The target is YefM, an antitoxin from Streptomyces coelicolor. The site spans its N-terminus, the following helix and loop, and a neighboring surface formed by a strand and a further helical stretch. It mixes acidic side chains with hydrophobic patches and accessible backbone.

Target sequence: MSITASEARQNLFPLIEQVNEDHAPVHITSRKGNAVLMSEEDFTAWTETVHLLRSPRNARRLLDSIAEAEAGDATEHDLIDPDAERA

Starting antibody Fv: VH: QVQLQQSGPRLVRPSQTLSLTCAISGDFIGALFTHWSWIRQSPSRGLEWLGRTLYARRWDNKYAVSVESRITVNPDTSRNQFTLQLNSVTPEDTALYYCARLADFFTGPQYFAYWGQGTLVTVSS VL: QSALTQPASVSGSPGQSITISCTGTSSDNIGFFSVHWYQQHPDKAPKVLLYENSKRPSGVSSRFSGSKSGNTASLTISGLQAEDQADYHCQSYASKIRYVFGGGTKLTVL

Structure prediction before any mutation:
């Protein structure tokens, strides 16, 4: 859901509570650009997922899993820490 | 493609528990930040969001205030499905019940993109 | 009782334009958030028609357009066709209620 920057400014503290409770980001529109307000917990969880996908091996496994799910034969795969990966 | 298939009884007696199941294909119920919801429709109240479950480090449930004392939404990762339980039903709970999934968390707006086929539940003696 | 107010019915003739309104109250910030529109044919689930006030998903005709000013959103259907006869629902968000729907509008094509 989205709101204007002026509305977000007027309601900042309630919006912070809302994004933490609902796990639903708020999109903020302005003439200078758009932004997203989200809980720090959700941002951290998302960032952890993106960190795992920086590994080419993990990224390829995700793409393979999507192809398997579209074909109906999903299988479990291992994930690795991309900071440790050398391939 | 994501598909939602509903099942459950169509007749429930007053004071009993309404139970419905939504089976998911083409997606995983434990997908991070994905909102899995129950929505009902009646002539008197129109569309009414009842509640949702989602996974974000742990399962998180949120319910509409109007039903929060009587409702439970449970994920089942082993069967890739989720359930609605609504306790102590009255004839006012007679409605067409839908399960629904929100569009993606980061890639799009939060509208209900996927809907089950609907289950008409009648609450009467 | 819906927190978003829609007219109960609207009618128009083929080729005309019609507009359906959706008005929120100011309590609990209803009306500050963007609005989505759903089309629902008889015996079918709702299908998203417009999102974020005015954006069309893939496959939705450009005859459908939307806008929002203050607490009121509008869906406009231009070049009305027989298959547009359906129920139309607006949906938004509110801080304490979460997902809210309008009462629905039955469009009749004469």
């Amino acid at each position: 859901m989205s709101i204007t920057a002026s509305e977000a400014r007027q309601n900042l503290f309630p919006l912070i509570e809302q994004v933490n409770e609902d796990h639903a980001p708020v999109h903020i529109t302005s003439r200078k650009g758009n932004a997203v307000l989200m809980s720090e917990e959700d941002f951290t969880a998302w960032t952890e997922t993106v960190h795992l996908l920086r590994s080419p091996r993990n990224a390829r496994r995700l793409l393979d899993s999507i192809a398997e799910a579209e074909a109906g034969d999903a299988t479990e795969h291992d994930l690795i820490d991309p900071d440790a990966e050398r391939a | 493609q994501v598909q939602l298939q509903q099942s459950g009884p169509r007749l429930v007696r007053p004071s009993q528990t309404l139970s419905l199941t939504c089976a998911i294909s083409g997606d995983f119920i434990g997908a991070l930040f994905t909102h899995w919801s129950w929505i009902r429709q009646s002539p008197s109240r129109g569309l009414e969001w009842l509640g949702r479950t989602l996974y974000a480090r742990r399962w998180d449930n949120k319910y509409a205030v109007s039903v929060e004392s009587r409702i439970t939404v449970n994920p089942d990762t082993s069967r890739n499905q989720f359930t609605l339980q609504l306790n102590s039903v009255t004839p006012e709970d007679t409605a067409l019940y839908y399960c629904a999934r929100l569009a993606d968390f980061f890639t799009g707006p939060q509208y209900f993109a996927y809907w089950g086929q609907g289950t008409l539940v009648t609450v009467s003696s | 009782q819906s927190a978003l107010t829609q007219p109960a019915s609207v009618s128009g003739s083929p080729g005309q334009s019609i507009t359906i309104s959706c008005t929120g109250t100011s309590s609990d910030n209803i009306g500050f958030f963007s609005v989505h529109w759903y089309q629902q044919h008889p015996d079918k689930a709702p299908k998203v028609l417009l999102y974020e006030n005015s954006k069309r998903p893939s496959g939705v005709s450009s005859r459908f357009s939307g806008s929002k000013s203050g607490n009121t959103a509008s869906l406009t259907i231009s070049g009305l066709q027989a298959e547009d006869q359906a129920d139309y629902h607006c949906q938004s968000y509110a801080s304490k209620i979460r997902y809210v729907f309008g009462g629905g509008t039955k469009l009749t094509v004469l």

All structures and binding outcomes here are computed, not measured. Binder residues carry the prefix HC (heavy chain) or LC (light chain), and unprefixed residues belong to YefM. Numbering is sequential along each chain. Each mutant is built on and compared with the current lead, initially the starting Fv.

LC Ser95Leu, in CDR-L3, increases predicted affinity. The serine only grazes Gln18, whereas leucine lies against Asn11, Pro14, Leu15 and Gln18, and LC Tyr93 gains a hydrogen bond to Gln18. The larger nonpolar side chain probably covers a helical surface that serine leaves exposed. This mutant becomes the current lead.

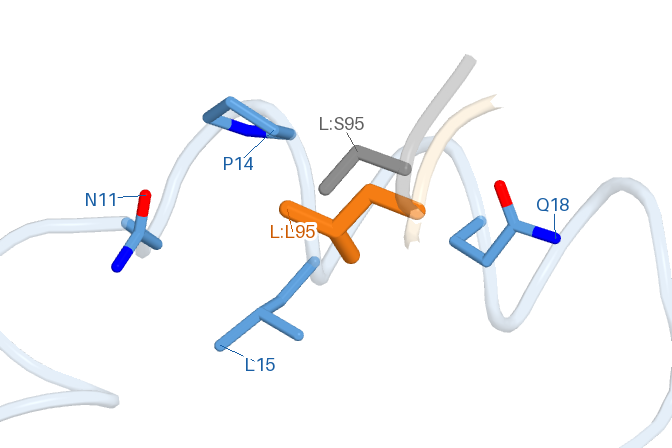
LC Ser95Leu beside Asn11, Pro14, Leu15 and Gln18, with the old side chain gray, the new one orange and target residues blue. These views use one predicted model apiece and draw its polar contacts as dashes; only those that persist from model to model count as bonds in the text.

LC Phe33Gln, in CDR-L1, leaves predicted affinity about the same and is not retained. Packing against Met1, Ile3, Leu15 and Val26 gives way to a hydrogen bond with Gln18. The binder also shifts, gaining heavy-chain contact with Ala45 but losing backbone hydrogen bonds at Asp22 and His23, changes that may offset each other.

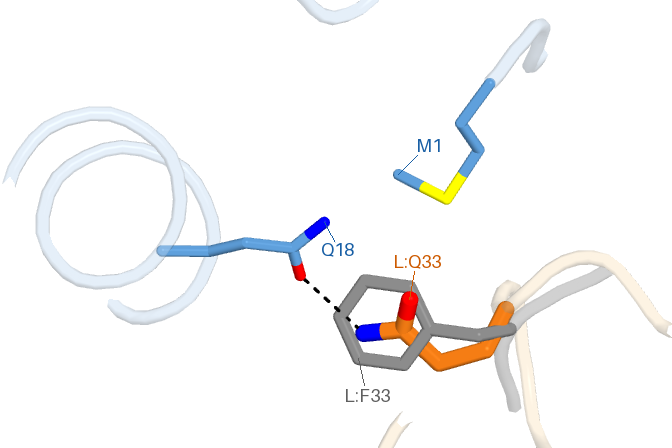
LC Phe33Gln near Met1 and Gln18, with the old binder superposed on the new pose.

HC Gln110Arg, in CDR-H3, is disfavored by the calculation. Glutamine makes only marginal contact, while arginine forms a salt bridge with Asp22 and hydrogen bonds to the backbone of Ala24 and Pro25. However, HC Arg52 and HC Lys62 lose their bonds to the target backbone, and HC Arg57 loses its salt bridge with Glu48. These losses appear to outweigh the local gain.

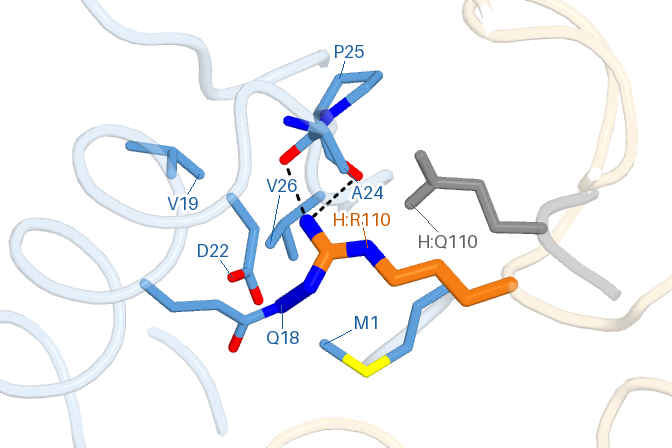
HC Gln110Arg near Met1, Gln18, Asp22, Ala24 and Pro25, with the old binder superposed on the new pose.

The CDR-H2 mutant HC Leu54His is a slightly poorer predicted binder. Both side chains rest on His23, so the local contacts do not explain the difference. Elsewhere, packing on Ala24 is gained and the bond from HC Lys62 to the Glu21 backbone is lost.

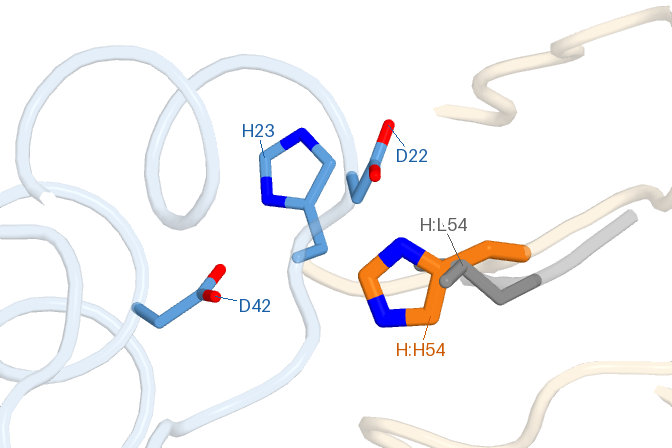
HC Leu54His beside Asp22, His23 and Asp42.

With LC Phe33Tyr, predicted affinity decreases. Tyrosine keeps contact with Met1 and hydrogen bonds to Gln18, but leaves Ile3, Leu15 and Val26. Heavy-chain hydrogen bonds also rearrange from Glu21 to His23. The added hydroxyl may draw the ring away from the hydrophobic patch without adequate compensation.

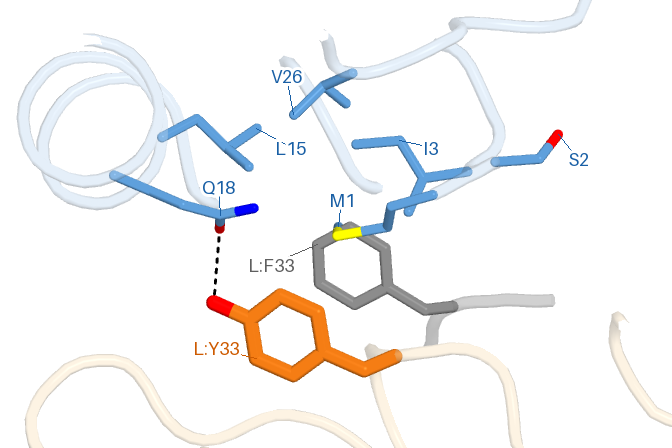
LC Phe33Tyr among Met1, Ile3, Leu15, Gln18 and Val26.

HC Ala56Gly, in CDR-H2, is neutral in the calculation. Removing the methyl group ends this position's contact with His23, but HC Phe33 now packs against that histidine and may compensate. The current lead is unchanged.

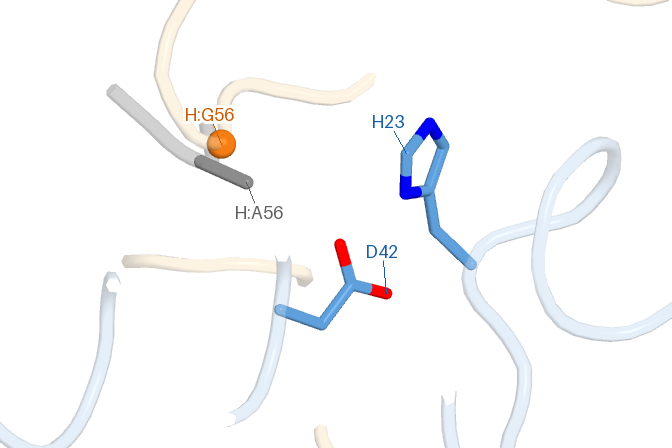
HC Ala56Gly near His23 and Asp42.

HC Phe106Met, in CDR-H3, has little effect on predicted affinity and is not adopted. Phenylalanine contacts Met38 and Trp46, while methionine retains only Trp46. A flexible hydrophobic side chain seems an adequate substitute for the ring here.

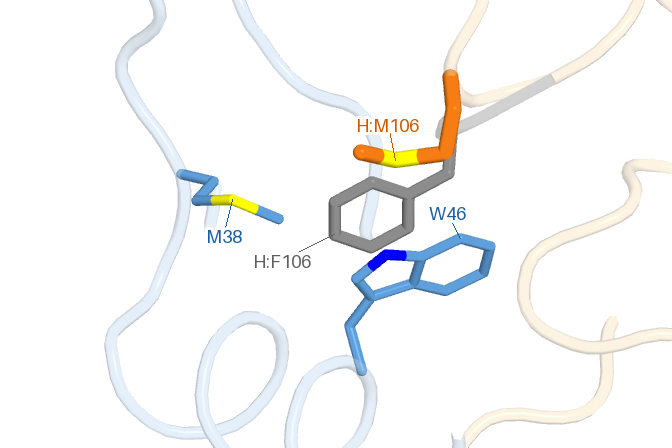
HC Phe106Met beside Met38 and Trp46.

The combination of HC Leu32Asp, HC Arg58Lys and HC Asp60Ser gives a comparable predicted binder. In CDR-H1, the new aspartate exchanges leucine's contact with Thr49 for a salt bridge to Arg86, near the target's C-terminus. In CDR-H2, neither residue at HC 58 makes a stable contact, and serine at HC 60 largely lets go of His23. The individual effects cannot be separated, and none of these mutations is kept.

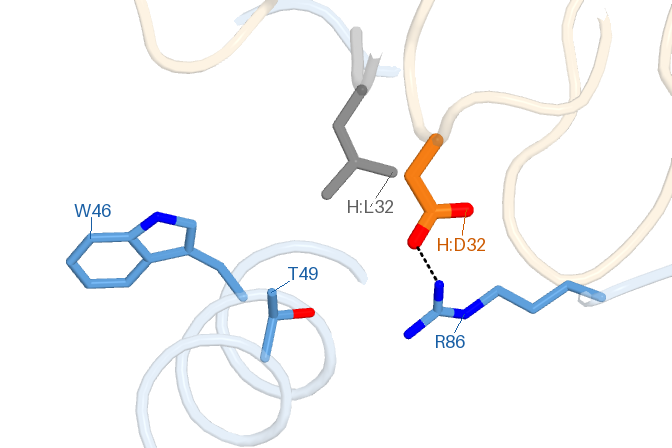
HC Leu32Asp with Trp46, Thr49 and Arg86.

LC Tyr93Gly, in CDR-L3, is slightly disfavored by the calculation. Tyrosine packs against Met1 and Gln18 and hydrogen bonds to Gln18 and Asp22, whereas glycine merely brushes Met1. New heavy-chain bonds to Ala69 and Glu76, outside the main site, may explain why so extensive a loss costs so little.

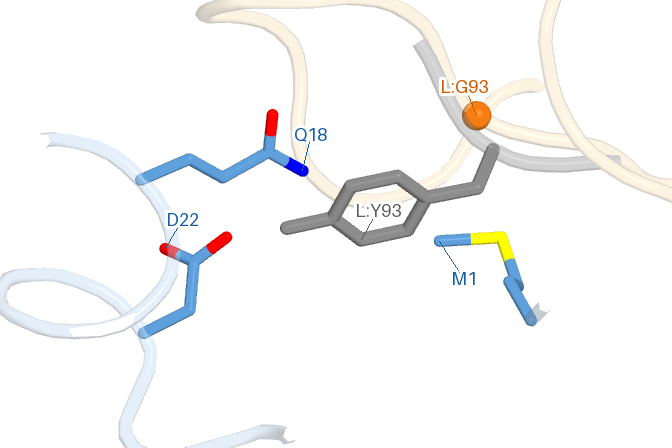
LC Tyr93Gly beside Met1, Gln18 and Asp22.

Together, HC Leu32Tyr, HC Phe106Asn and LC Arg98Tyr leave predicted affinity essentially unchanged. HC 32 moves from Thr49 to Ala45, and HC 106 gives up Met38 and most of its contact with Trp46. In CDR-L3, LC Tyr98 replaces salt bridges to Glu21 and Asp22 with a hydrogen bond to Glu21 and packing on Gln18 and Asp22. Gains and losses plausibly cancel, and the current lead stands.

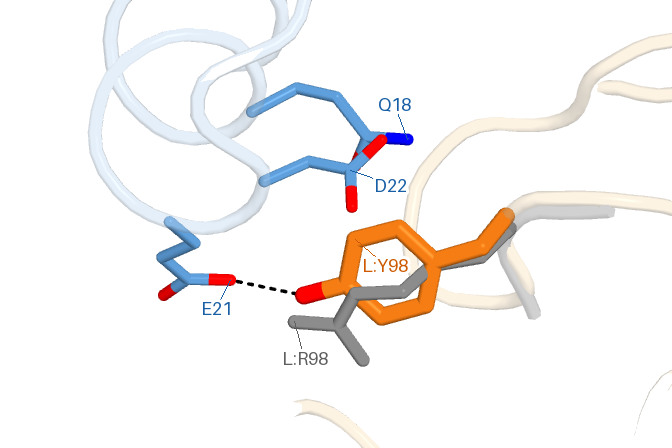
LC Arg98Tyr beside Gln18, Glu21 and Asp22.

LC Phe32Leu, in CDR-L1, yields a slightly better predicted binder. Phenylalanine touches Ile3 and Glu7, while leucine keeps only Glu7, so the contacts offer no clear reason for the gain. The mutation joins LC Ser95Leu in the current lead.

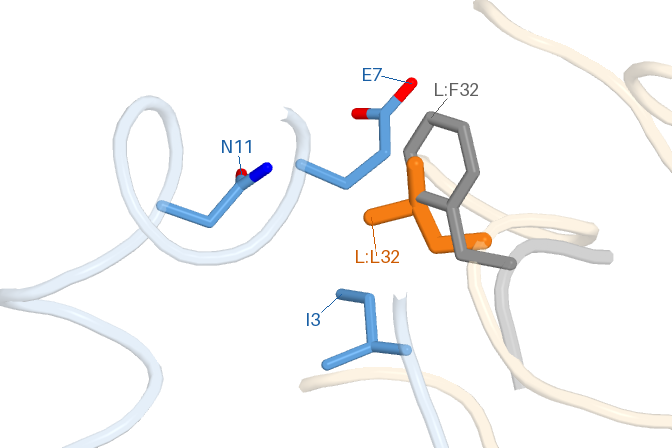
LC Phe32Leu near Ile3, Glu7 and Asn11.

Repeated on this background, LC Phe33Gln decreases predicted affinity. Glutamine holds Met1 and bonds to Gln18, but loses Ile3, Leu15 and Val26. The adjacent LC Ser34 also loses its backbone pairing with Ser2. Since the same mutation is neutral next to LC Phe32, its effect appears to depend on its neighbors.

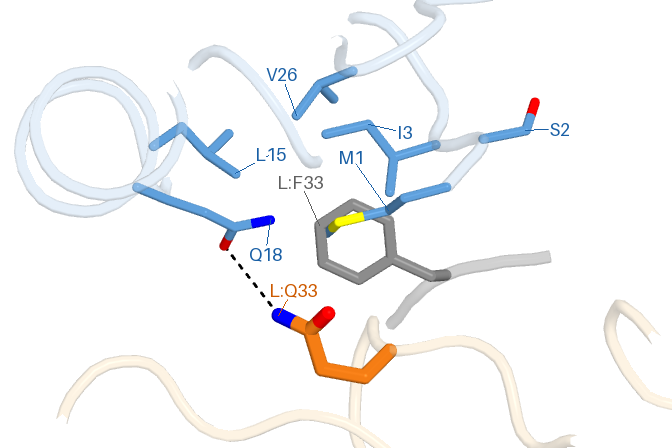
LC Phe33Gln among Met1, Ser2, Ile3, Leu15, Gln18 and Val26.

The mutant combining HC Pro109Ala, LC Ile30Leu and LC Phe33Gln is favored by the calculation. Alanine in CDR-H3 makes faint contact with Met1 where proline has no stable contact, and neither side chain at LC 30 engages the target. Glutamine again trades hydrophobic packing for a bond to Gln18 while keeping Met1. The binder repositions, bringing HC Leu32 and HC Phe33 onto Ala45 and HC His35 against His23. Because LC Phe33Gln alone is disfavored on this background, one or both accompanying mutations probably matter, perhaps by altering loop shape. All three enter the current lead.

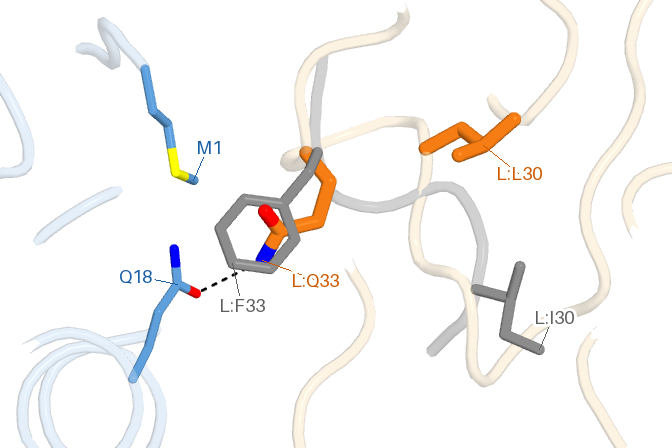
LC Phe33Gln and LC Ile30Leu with Met1 and Gln18, the old binder superposed on the new pose.

On the updated lead, HC Gln110Arg makes no appreciable difference to predicted affinity and is not kept. Arginine preserves glutamine's packing on Ala24 and adds Met1, a salt bridge to Asp22 and backbone bonds at Ala24 and Pro25. Meanwhile, His23 loses its packing with HC His35 and its hydrogen bond with HC Asp60. Once more, the arginine's contacts seem to come at the expense of others.

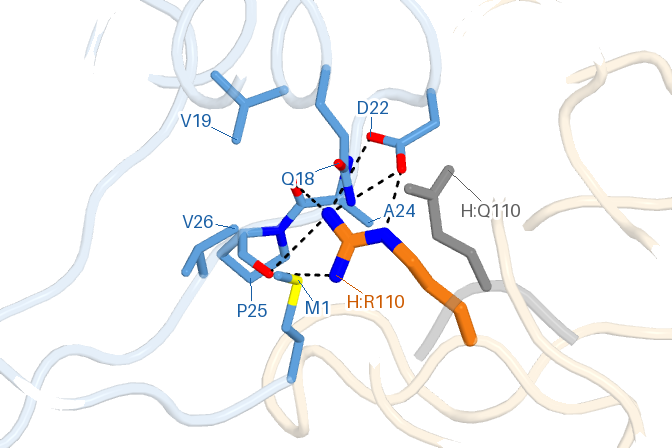
HC Gln110Arg among Met1, Gln18, Asp22, Ala24 and Pro25.

HC Gln110Asn, LC Leu32Phe and LC Gln33Tyr together produce a far poorer predicted binder. The shorter asparagine scarcely reaches Ala24, phenylalanine exchanges Glu7 for Leu15, and tyrosine keeps glutamine's contacts with Met1 and Gln18. LC Glu52 loses its bond to the Met1 backbone. Adjacent aromatic rings may fit poorly against the N-terminus in this pose, but no single mutation can be blamed.

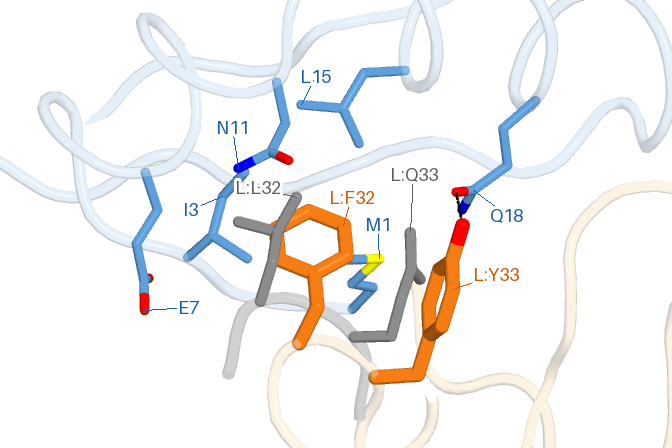
LC Leu32Phe and LC Gln33Tyr among Met1, Ile3, Glu7, Asn11, Leu15 and Gln18.

The calculation disfavors LC Asn29Phe, in CDR-L1. Asparagine only skims Asn11, and the ring approaches Asn11, Pro14 and Gln18 without packing firmly, probably leaving it exposed. HC His35 also loses its packing on His23, while Glu85 pairs with HC Arg101 but comes near the like-charged HC Asp27.

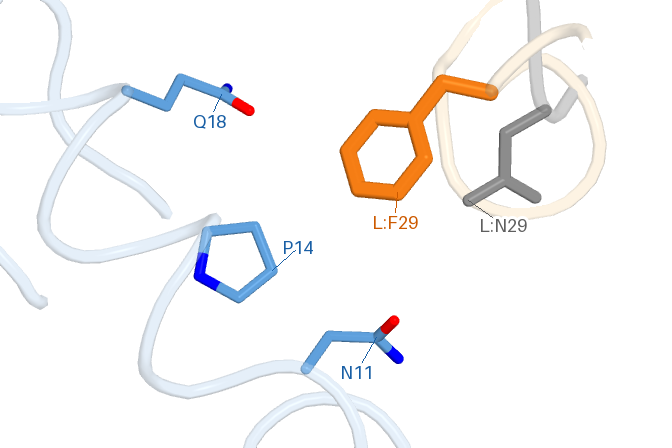
LC Asn29Phe near Asn11, Pro14 and Gln18, with the old binder superposed on the new pose.

With HC Leu32Glu, predicted affinity holds steady. Leucine's packing on Ala45 and Trp46 is replaced by a hydrogen bond to Thr49, suggesting that this position can meet the helix through either polar or nonpolar contact. The current lead keeps leucine.

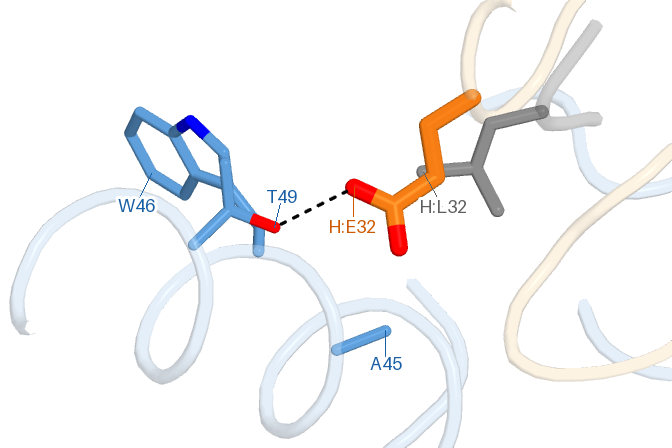
HC Leu32Glu beside Ala45, Trp46 and Thr49.

Combining HC Arg57His, HC Phe105Tyr and LC Leu95Asn decreases predicted affinity. In CDR-H2, histidine replaces the Glu48 salt bridge with a hydrogen bond and adds backbone bonds at Glu41 and Ala45. In CDR-H3, tyrosine preserves phenylalanine's packing and adds a bond to Asp42. Asparagine, however, loses leucine's hold on Pro14, Glu17 and Gln18. That loss is a plausible cause given the result for LC Ser95Leu, although this mutant does not isolate it.

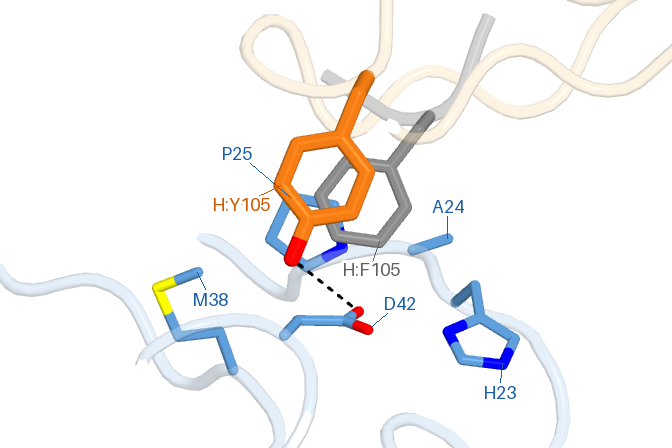
HC Phe105Tyr among His23, Ala24, Pro25, Met38 and Asp42.

The CDR-H3 mutant HC Gly108Leu is a poorer predicted binder. The backbone bond to Met1 persists, and leucine adds packing on Pro25, His27 and Val36. Yet HC Phe106 loses its backbone bond to His27, and HC His35 its packing on His23. A bulky side chain may disturb a loop conformation that glycine permits.

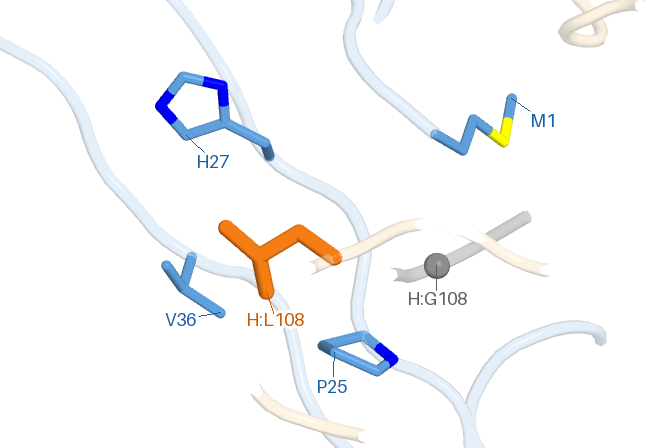
HC Gly108Leu beside Met1, Pro25, His27 and Val36.

The best design overall carries HC Pro109Ala, LC Ile30Leu, LC Phe32Leu, LC Phe33Gln and LC Ser95Leu. It is a far better predicted binder than the starting Fv, and its interface is modelled with moderate confidence.

Final Fv: VH: QVQLQQSGPRLVRPSQTLSLTCAISGDFIGALFTHWSWIRQSPSRGLEWLGRTLYARRWDNKYAVSVESRITVNPDTSRNQFTLQLNSVTPEDTALYYCARLADFFTGAQYFAYWGQGTLVTVSS VL: QSALTQPASVSGSPGQSITISCTGTSSDNLGLQSVHWYQQHPDKAPKVLLYENSKRPSGVSSRFSGSKSGNTASLTISGLQAEDQADYHCQSYALKIRYVFGGGTKLTVL

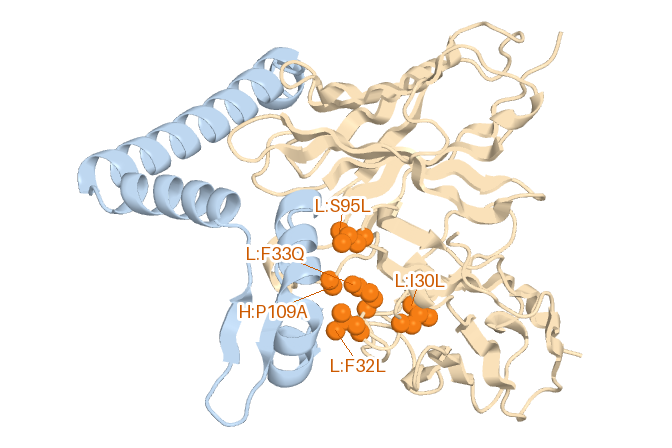
The final complex, with YefM pale blue, the binder pale orange and side chains that differ from the start as orange spheres.

Against YefM, the predictions favor a nonpolar side chain such as leucine at LC 95, covering the helix around Pro14 and Gln18. This is the clearest gain from a single mutation. Near Met1 they slightly prefer leucine to phenylalanine at LC 32, and they favor glutamine at LC 33 only in the company of HC Ala109 and LC Leu30. Glycine is preferred to leucine at HC 108, whose backbone pairs with Met1.

In the favored model, the stretch from Glu21 to His23 meets basic and hydrogen-bonding side chains: HC His35, HC Arg52, HC Asp60, HC Lys62, LC Tyr93 and LC Arg98. HC Phe33, HC Phe105 and HC Phe106 cover the surface around Pro25, Met38 and Trp46, and HC Arg57 pairs with Glu48. Several of these roles rest on modelled contacts alone, and there is room for glutamate at HC 32, glycine at HC 56 or methionine at HC 106.

The predictions argue against tyrosine at LC 33, phenylalanine at LC 29 and, more mildly, histidine at HC 54 or removal of the LC Tyr93 side chain. Arginine at HC 110 brings no predicted benefit despite the acidic surface. Added bulk or charge appears to help only when the existing contacts around the Asp22 and His23 region survive.